An arginine on a loop of the target, an acyl-CoA thioester hydrolase from Pseudomonadota, offers a binder both a positive charge and a long side chain to lie against. Nearby are nonpolar strand residues, and the site continues along a helix. The starting design is a helical minibinder of 87 residues. All structures and binding outcomes here are computed from models, not measured.

Target sequence: MSLNLSSQKIIKDWIDYNGHMNVAYYLLIFDRYGADKLNTIFKMGEESAKNTGMSTMIVENNIAYKRELKVDEEVDINLIYFNHDKKRLHYKFEMINKKDNSLSATFEALALYVNLKDRKVSEFEGEKISIMQNFIKENKHNFSDEDLKYSSKLKI

Starting binder: SDDDDEDIEEILQYRISKQKEAIEAAKKKGDEREEYELALVFKHQNSAFFAYDLSHPEPEDSAFYKFARFVKAIMDDYEARKAAEEN

Predicted starting complex, target first:
């Protein structure tokens, strides 16, 4: 079982004349309806960056495309893995077609926590560590560690 | 301990460079829709950095400020042309 972060309908504008969704829209969907949702939960979004100068920065990602999507199909963006260390996030999403529960795509990312002003890697504040640890405690029964590319990058 | 002093400037410059290269490759192919779509994705992916730089303006040489203008110009141009074609 996975944690649903958001659902999104595939709209006509995302589909080209050949009936294919461009890779840009896979990335946009994962970012807007996946990563942004996590950042909101952890209080690490755009408002945090404006007010505190701290932000996350994806430094590696991998996207795998499994099945085509068609106009008006609805996808779930599910979190299937999350972990962190003092200065990094590691997470993986699935894009699931609600019509038949088929896997449409996966997105795995490794992100750094950074100070935007001095351009340095930064450690998460204690409050954010607490939020992330509670989140893991509540949700780890939904996580899978299969096919992870970035597990060795965390310094736990 | 060494992680506290890690400078991400090279990583940031590399990321922007690769993002710009992807947009330029789409432009070279004549794929105007892909060019716009990549600009939209990268605008979103860099939104925290763009928001910070625009709220705390620094000299004109800021890499993120320059990239934000580059992305905005592509998006504005595409949208204007599409609006004109519909009229």
């Amino acid at each position: 079982m996975s944690l649903n972060l958001s659902s999104q309908k595939i709209i006509k504008d995302w589909i080209d004349y050949n009936g294919h969704m461009n890779v840009a829209y896979y990335l946009l969907i994962f970012d807007r309806y996946g990563a942004d949702k996590l950042n909101t939960i952890f209080k690490m979004g755009e408002e945090s960056a404006k007010n505190t100068g701290m932000s996350t920065m994806i430094v590696e990602n991998n996207i795998a495309y499994k099945r085509e999507l068609k106009v008006d199909e609805e996808v779930d963006i599910n979190l299937i893995y999350f972990n962190h260390d003092k200065k990094r996030l590691h997470y993986k999403f699935e894009m699931i077609n609600k019509k038949d529960n088929s896997l449409s795509a996966t997105f795995e990312a490794l992100a750094l926590y950074v100070n935007l002003k001095d351009r340095k890697v930064s450690e998460f504040e204690g409050e954010k560590i607490s939020i992330m640890q509670n989140f893991i405690k509540e949700n780890k029964h939904n996580f899978s560690d299969e096919d992870l590319k970035y597990s060795s990058k965390l310094k736990i | 301990s060494d992680d506290d002093d890690e400078d991400i400037e090279e990583i940031l410059q590399y990321r922007i460079s690769k993002q710009k290269e992807a947009i330029e490759a789409a432009k070279k192919k004549g794929d105007e829709r892909e060019e716009y779509e990549l600009a939209l994705v990268f605008k979103h992916q860099n939104s925290a950095f763009f928001a910070y730089d625009l709220s705390h303006p620094e000299p004109e040489d800021s890499a993120f400020y320059k990239f934000a203008r580059f992305v905005k110009a592509i998006m504005d141009d595409y949208e204007a042309r599409k609006a004109a074609e519909e009229n």

That arginine is target R119. Each mutant carries edits to the binder and is compared with the current lead, initially the starting design.

## Mutant 1

Loop residue D4 grazes target V121, while on helix 2, S47 has no steady partner and A51 meets target E46. What does D4->L/S47->R/A51->Y do?

Prediction: Binding is computed to be about unchanged, so the current lead stays. L4 has no lasting contact, R47 forms salt bridges with target D31 and D36, and Y51 meets target K50. Binder F49 loses target V114, so gains and losses may cancel.

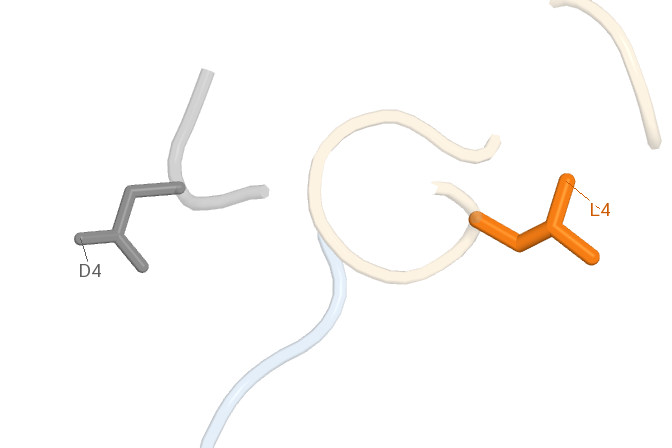
D4->L, with the old binder overlaid on the new pose: old side chain gray, new orange, and no target residue (blue in other close-ups) near enough to draw. These views use one predicted model apiece and draw its polar contacts as dashes; the description keeps to bonds found in a majority of the models.

## Mutant 2

L12, on helix 1, rests against target M57 and R119. How does L12->Q fare?

Prediction: It is predicted to weaken binding greatly and is discarded. No reliable pose emerges; a polar amide probably suits this greasy contact poorly.

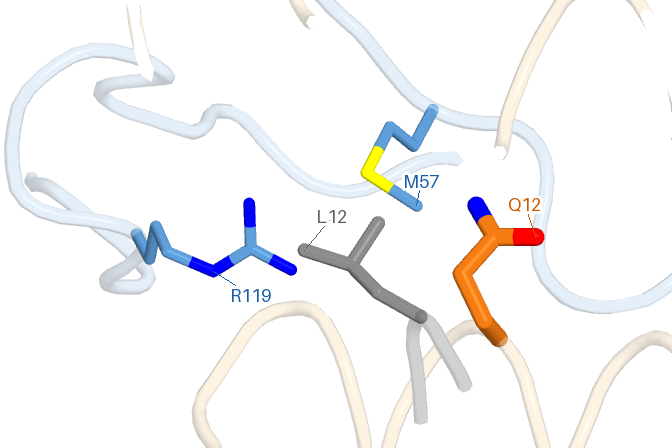
L12->Q beside target M57 and R119.

## Mutant 3

On helix 2, R33 hydrogen-bonds to the target's D13 backbone and touches its D16, A48 brushes target A49, S55 and L116, and binder S55 is unengaged. What follows from R33->N/A48->V/S55->E?

Prediction: The set is computed to be neutral and is not kept. N33 lets go of the target, V48 settles against the residues alanine only brushed, and binder E58 pairs with target R119. These gains may offset the lost hydrogen bond.

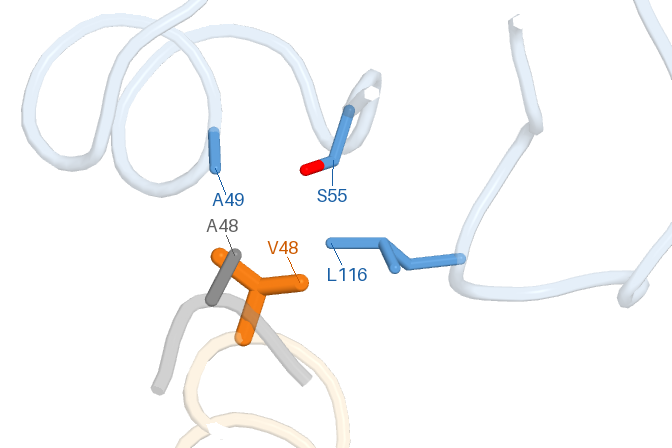
A48->V with target A49, S55 and L116.

## Mutant 4

E9 on helix 1 pairs with target R119. On helix 2, V41 contacts target A24, L27 and L28, and Q45 skims target D31. What about E9->Q/V41->P/Q45->R?

Prediction: This mutant is computed to be strongly unfavorable and is dropped. It has no dependable pose. Proline may distort the helix and glutamine cannot keep the salt bridge, but neither edit is tested alone.

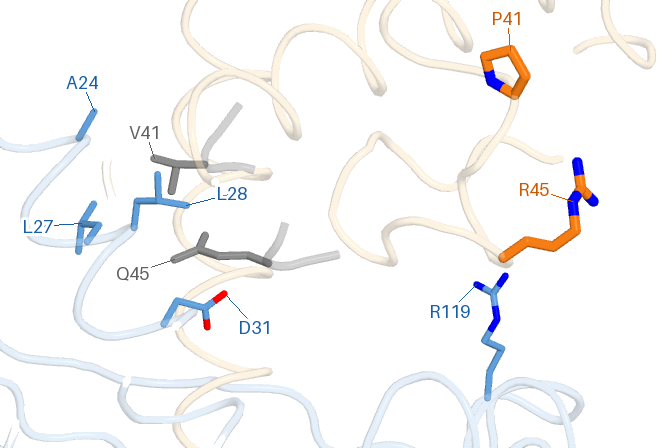
Q45->R and V41->P overlaid on the earlier pose, with target A24, L27, L28, D31 and R119.

## Mutant 5

E9 forms a salt bridge with target R119, while binder S17 (helix 1) and S55 (helix 2) lack steady partners. Does E9->D/S17->K/S55->A matter?

Prediction: Predicted binding hardly moves, and the current lead stands. D9 keeps the bridge and lies against the arginine, K17 stays free, and A55 grazes target K50. Either acid seems adequate at position 9.

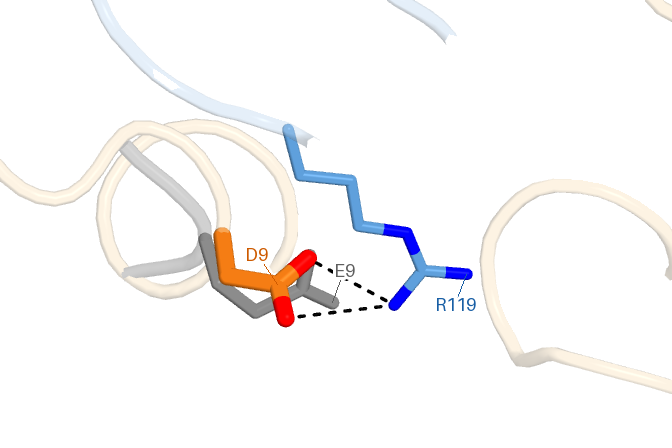
E9->D next to target R119.

## Mutant 6

Loop residue D7 brushes target R119. I8 on helix 1 contacts target V114, R119 and K120, with a backbone hydrogen bond to R119. E37 on helix 2 touches target N22 and hydrogen-bonds to target Y25. What does D7->E/I8->D/E37->M do?

Prediction: Binding is predicted to weaken sharply, and the edits are dropped. The binder cannot be placed with confidence. A charge at the nonpolar position 8 contact is a plausible but unisolated cause.

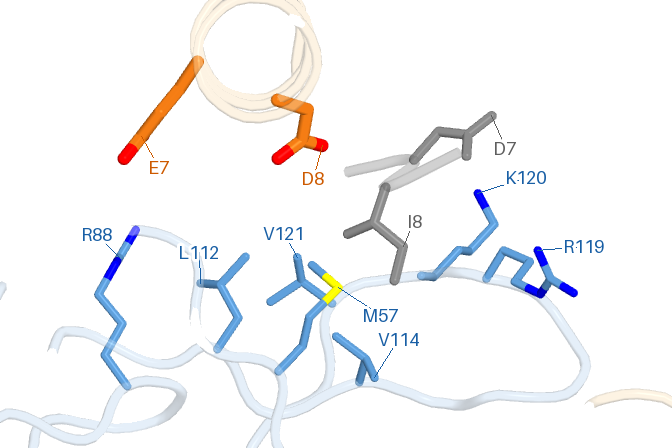
I8->D and D7->E overlaid on the earlier pose, with target M57, R88, L112, V114, R119, K120 and V121.

## Mutant 7

E37 lies against target N22 and Y25, hydrogen-bonding to the latter. What happens with E37->L alone?

Prediction: The edit is computed to be neutral and is not adopted. Leucine touches both residues without the hydrogen bond, and binder E9 adds packing against target R119. Nonpolar contact appears sufficient at position 37 here.

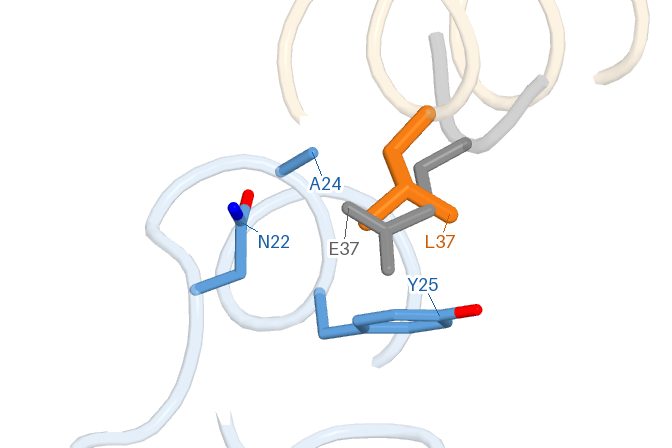
E37->L with target N22, A24 and Y25.

## Mutant 8

Loop residue D3 pairs with target K87, I8 sits against target V114, R119 and K120, and S47 is unengaged. How does D3->E/I8->V/S47->H compare?

Prediction: Modelled binding stays level, leaving the current lead in place. E3 only grazes target R88 and K155, and H47 target E46. Binder positions 6 and 8 lose their backbone hydrogen bonds, but V8 adds target M57 and V121, suggesting that a smaller nonpolar residue can serve.

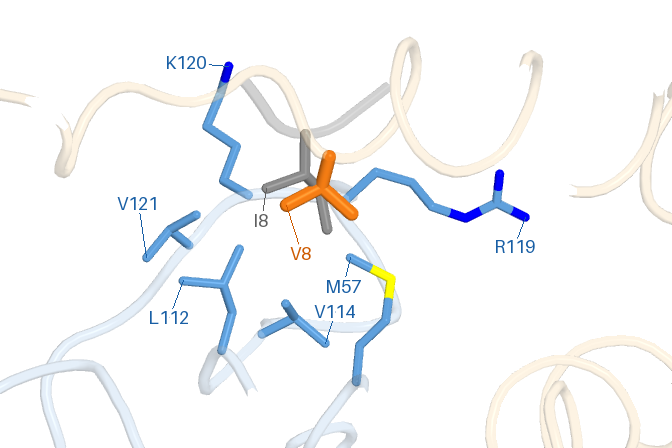
I8->V among target M57, L112, V114, R119, K120 and V121.

## Mutant 9

V41 touches target A24, L27 and L28, S47 is free, and F64 on helix 3 skims target R119. What comes of V41->M/S47->K/F64->L?

Prediction: The combination is predicted to strengthen binding greatly and becomes the current lead. M41 keeps target A24 and L27, K47 bridges target D31 and D36, and L64 leans on target R119. Binder L40 gains target Y25, though L12 loses target M57. Charge pairing may help, but R47 made the same bridges in mutant 1 without a net gain, so no single edit earns the credit.

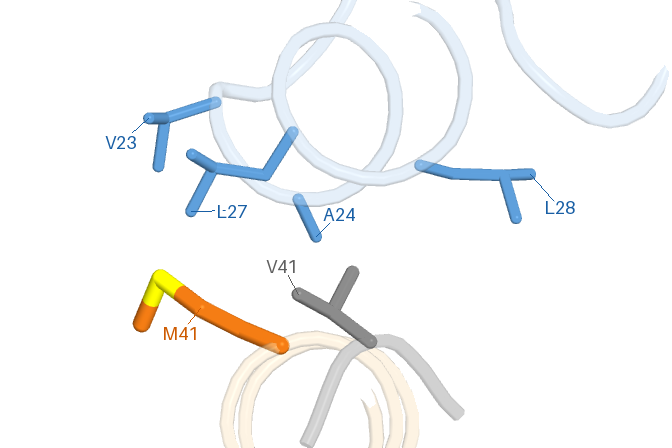
V41->M with target V23, A24, L27 and L28.

## Mutant 10

A48, on helix 2, now rests on target L116. What does A48->P change?

Prediction: Proline is computed to be favorable and is carried forward. It contacts target S55, T56, M57 and L116. Binder I11 and L12 gain target M57 and E6 gains target L112, while L12 loses target R119 and E37 loses target A24. The compact ring may seat the binder better against the strands.

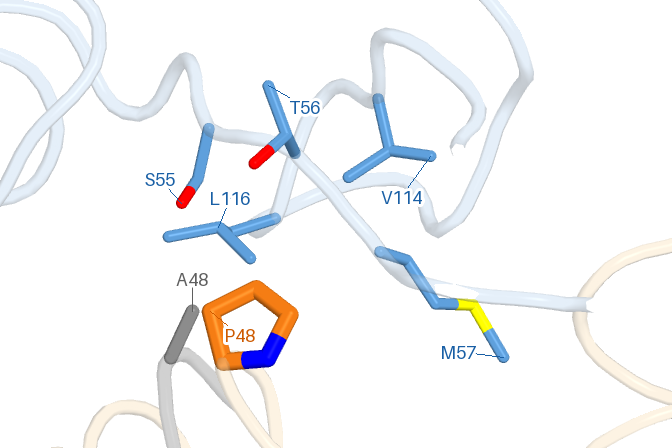
A48->P with target S55, T56, M57, V114 and L116.

## Mutant 11

R33 hydrogen-bonds to the target's D13 backbone and lies against its D16. How does R33->Y fare?

Prediction: It is predicted to weaken binding substantially and is rejected. Tyrosine keeps target D16 but bonds to target N22 instead, while binder E37 loses target Y25 and H44 loses packing against target D31. Since mutant 3 tolerated losing arginine, the ring's disturbance of neighboring contacts may be the larger problem.

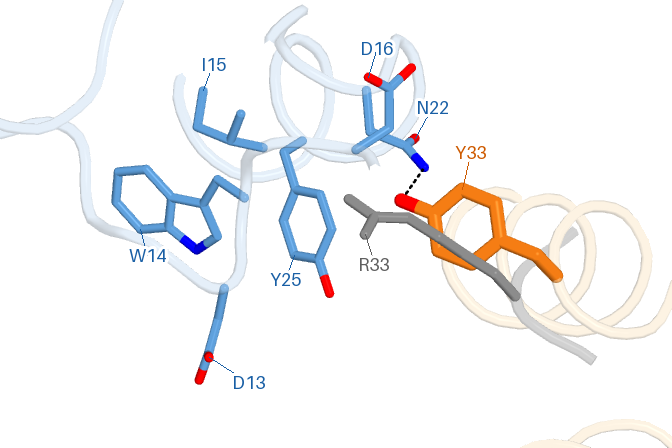
R33->Y with target D13, W14, I15, D16, N22 and Y25.

## Mutant 12

Along helix 2, E37 hydrogen-bonds to target N22 and Y25, L40 touches target Y25, and H44 contacts target L28 and D31, bonding to the latter. What about E37->L/L40->M/H44->S?

Prediction: The trio is computed to be highly unfavorable and is set aside. L37 retains only target Y25, M40 touches target Y25 and L28, and S44 keeps the hydrogen bond without the packing. Binder E6, R33 and P48 also shed contacts. E37->L was neutral earlier, so losing the histidine ring is a suspect, though the background differs.

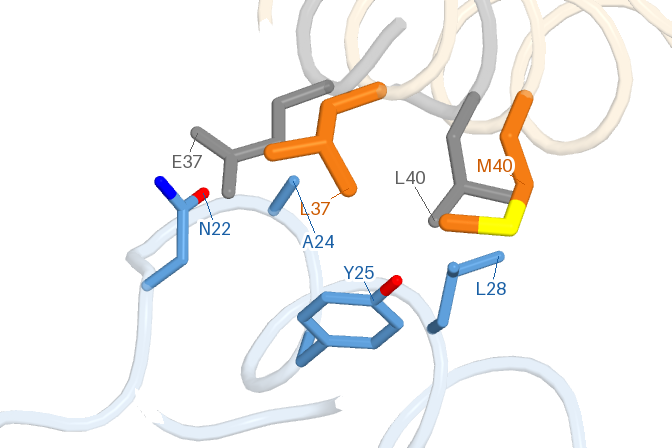
E37->L and L40->M with target N22, A24, Y25 and L28.

## Mutant 13

P48 sits against target S55, T56, M57 and L116. What follows from P48->L?

Prediction: Leucine is predicted to weaken binding greatly, so proline stays. L48 shifts to target E46, A49 and S55, and binder H44 loses packing against target D31. With alanine and valine tolerated earlier, leucine may be too long for this spot.

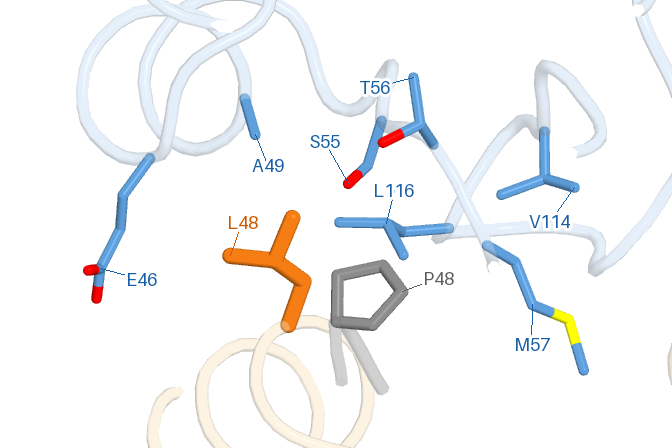
P48->L with target E46, A49, S55, T56, M57, V114 and L116.

## Mutant 14

R15 on helix 1 hydrogen-bonds to the target's I58 backbone, E37 bonds to target N22 and Y25, and E86 on helix 3 lies near the like-charged target D13. What does R15->Y/E37->A/E86->S do?

Prediction: The result is computed to be very unfavorable, and the current lead stays. No trustworthy pose is found. Removing hydrogen-bonding groups on two helices may outweigh any relief of repulsion.

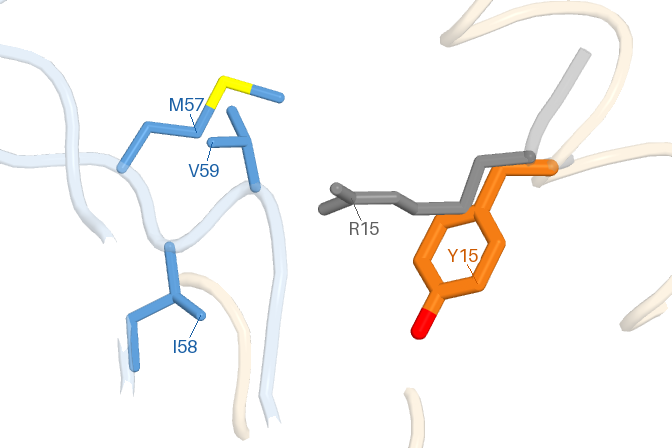
R15->Y overlaid on the earlier pose, with target M57, I58 and V59.

## Mutant 15

On helix 2, R33 engages target D13 and D16, K47 bridges target D31 and D36, and F49 covers target M57, V114, L116 and R119. How does R33->Q/K47->R/F49->W compare?

Prediction: These edits are predicted to weaken binding markedly and are not kept. Q33 disengages, R47 bridges only target D36, and W49 keeps the same partners. Binder P48 loses target T56 and M57, and E37 its bond to target Y25. The bulkier residues may shift the helix, but their effects cannot be separated.

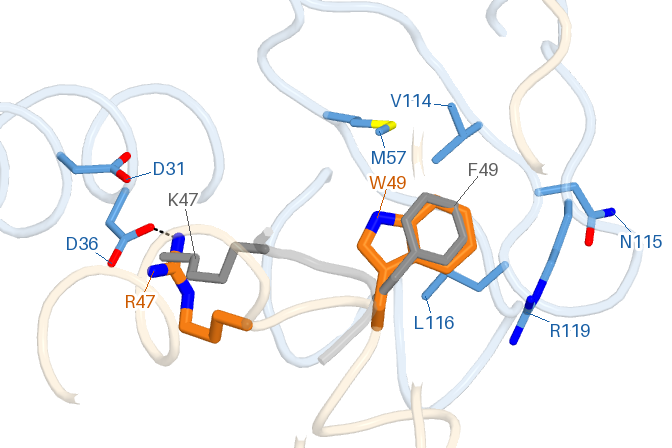
F49->W and K47->R with target D31, D36, M57, V114, N115, L116 and R119.

## Mutant 16

Q19 on helix 1 has no steady partner, M41 touches target A24 and L27, and E86 lies near target D13. What comes of Q19->S/M41->A/E86->D?

Prediction: The mutant is computed to be favorable and becomes the current lead. S19 stays free, A41 touches only target A24, and D86 remains near target D13. Binder R15 gains a hydrogen bond to the target's V59 backbone, E37 gains target A24, and L40 gains target L28, while P48 loses target S55, T56 and M57. Alanine may let its neighbors settle closer, though it is not tested alone.

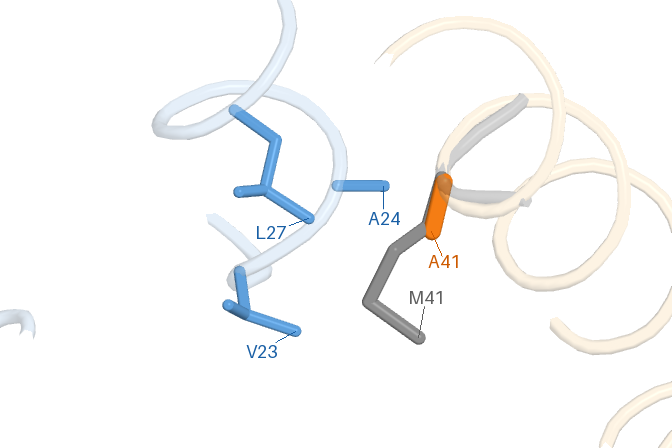
M41->A with target V23, A24 and L27.

## What this target wants

The best design overall carries Q19->S/V41->A/S47->K/A48->P/F64->L/E86->D. It has a confidently modelled interface and is predicted to bind far more strongly than the start.

Final binder: SDDDDEDIEEILQYRISKSKEAIEAAKKKGDEREEYELALAFKHQNKPFFAYDLSHPEPEDSALYKFARFVKAIMDDYEARKAAEDN

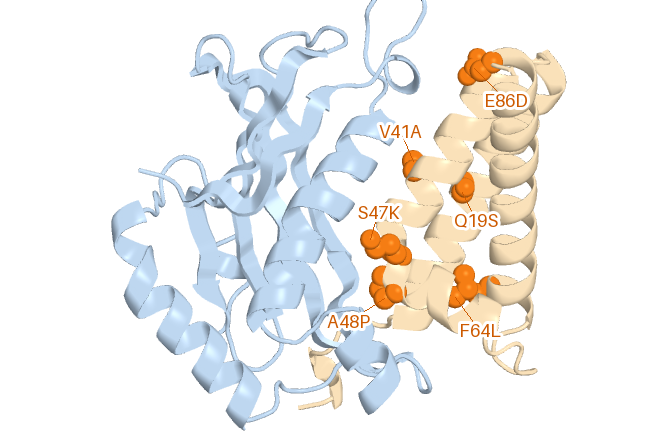
The final complex, with the target pale blue, the binder pale orange, and side chains that differ from the start as orange spheres.

The predictions favor nonpolar binder residues at 8, 11, 12 and 49 over the patch around target M57 and V114. Target R119 is held both by packing, including binder L64, and by acids at binder positions 9 and 53.

Along the target's helix, the favored designs place glutamate at binder position 37 (leucine was tolerated early), leucine at 40, histidine at 44, and lysine at 47 facing target D31 and D36. Compact residues suit 41 and 48, with proline's benefit isolated at 48, although its contacts do not persist. Binder arginines at 15 and 33 reach the target's backbone.

The predictions disfavor glutamine at 12, tyrosine at 33 and leucine at 48, each tested alone. Aspartate at 8, tyrosine at 15, proline at 41, serine at 44 and tryptophan at 49 also merit caution, though they appear only in combined edits.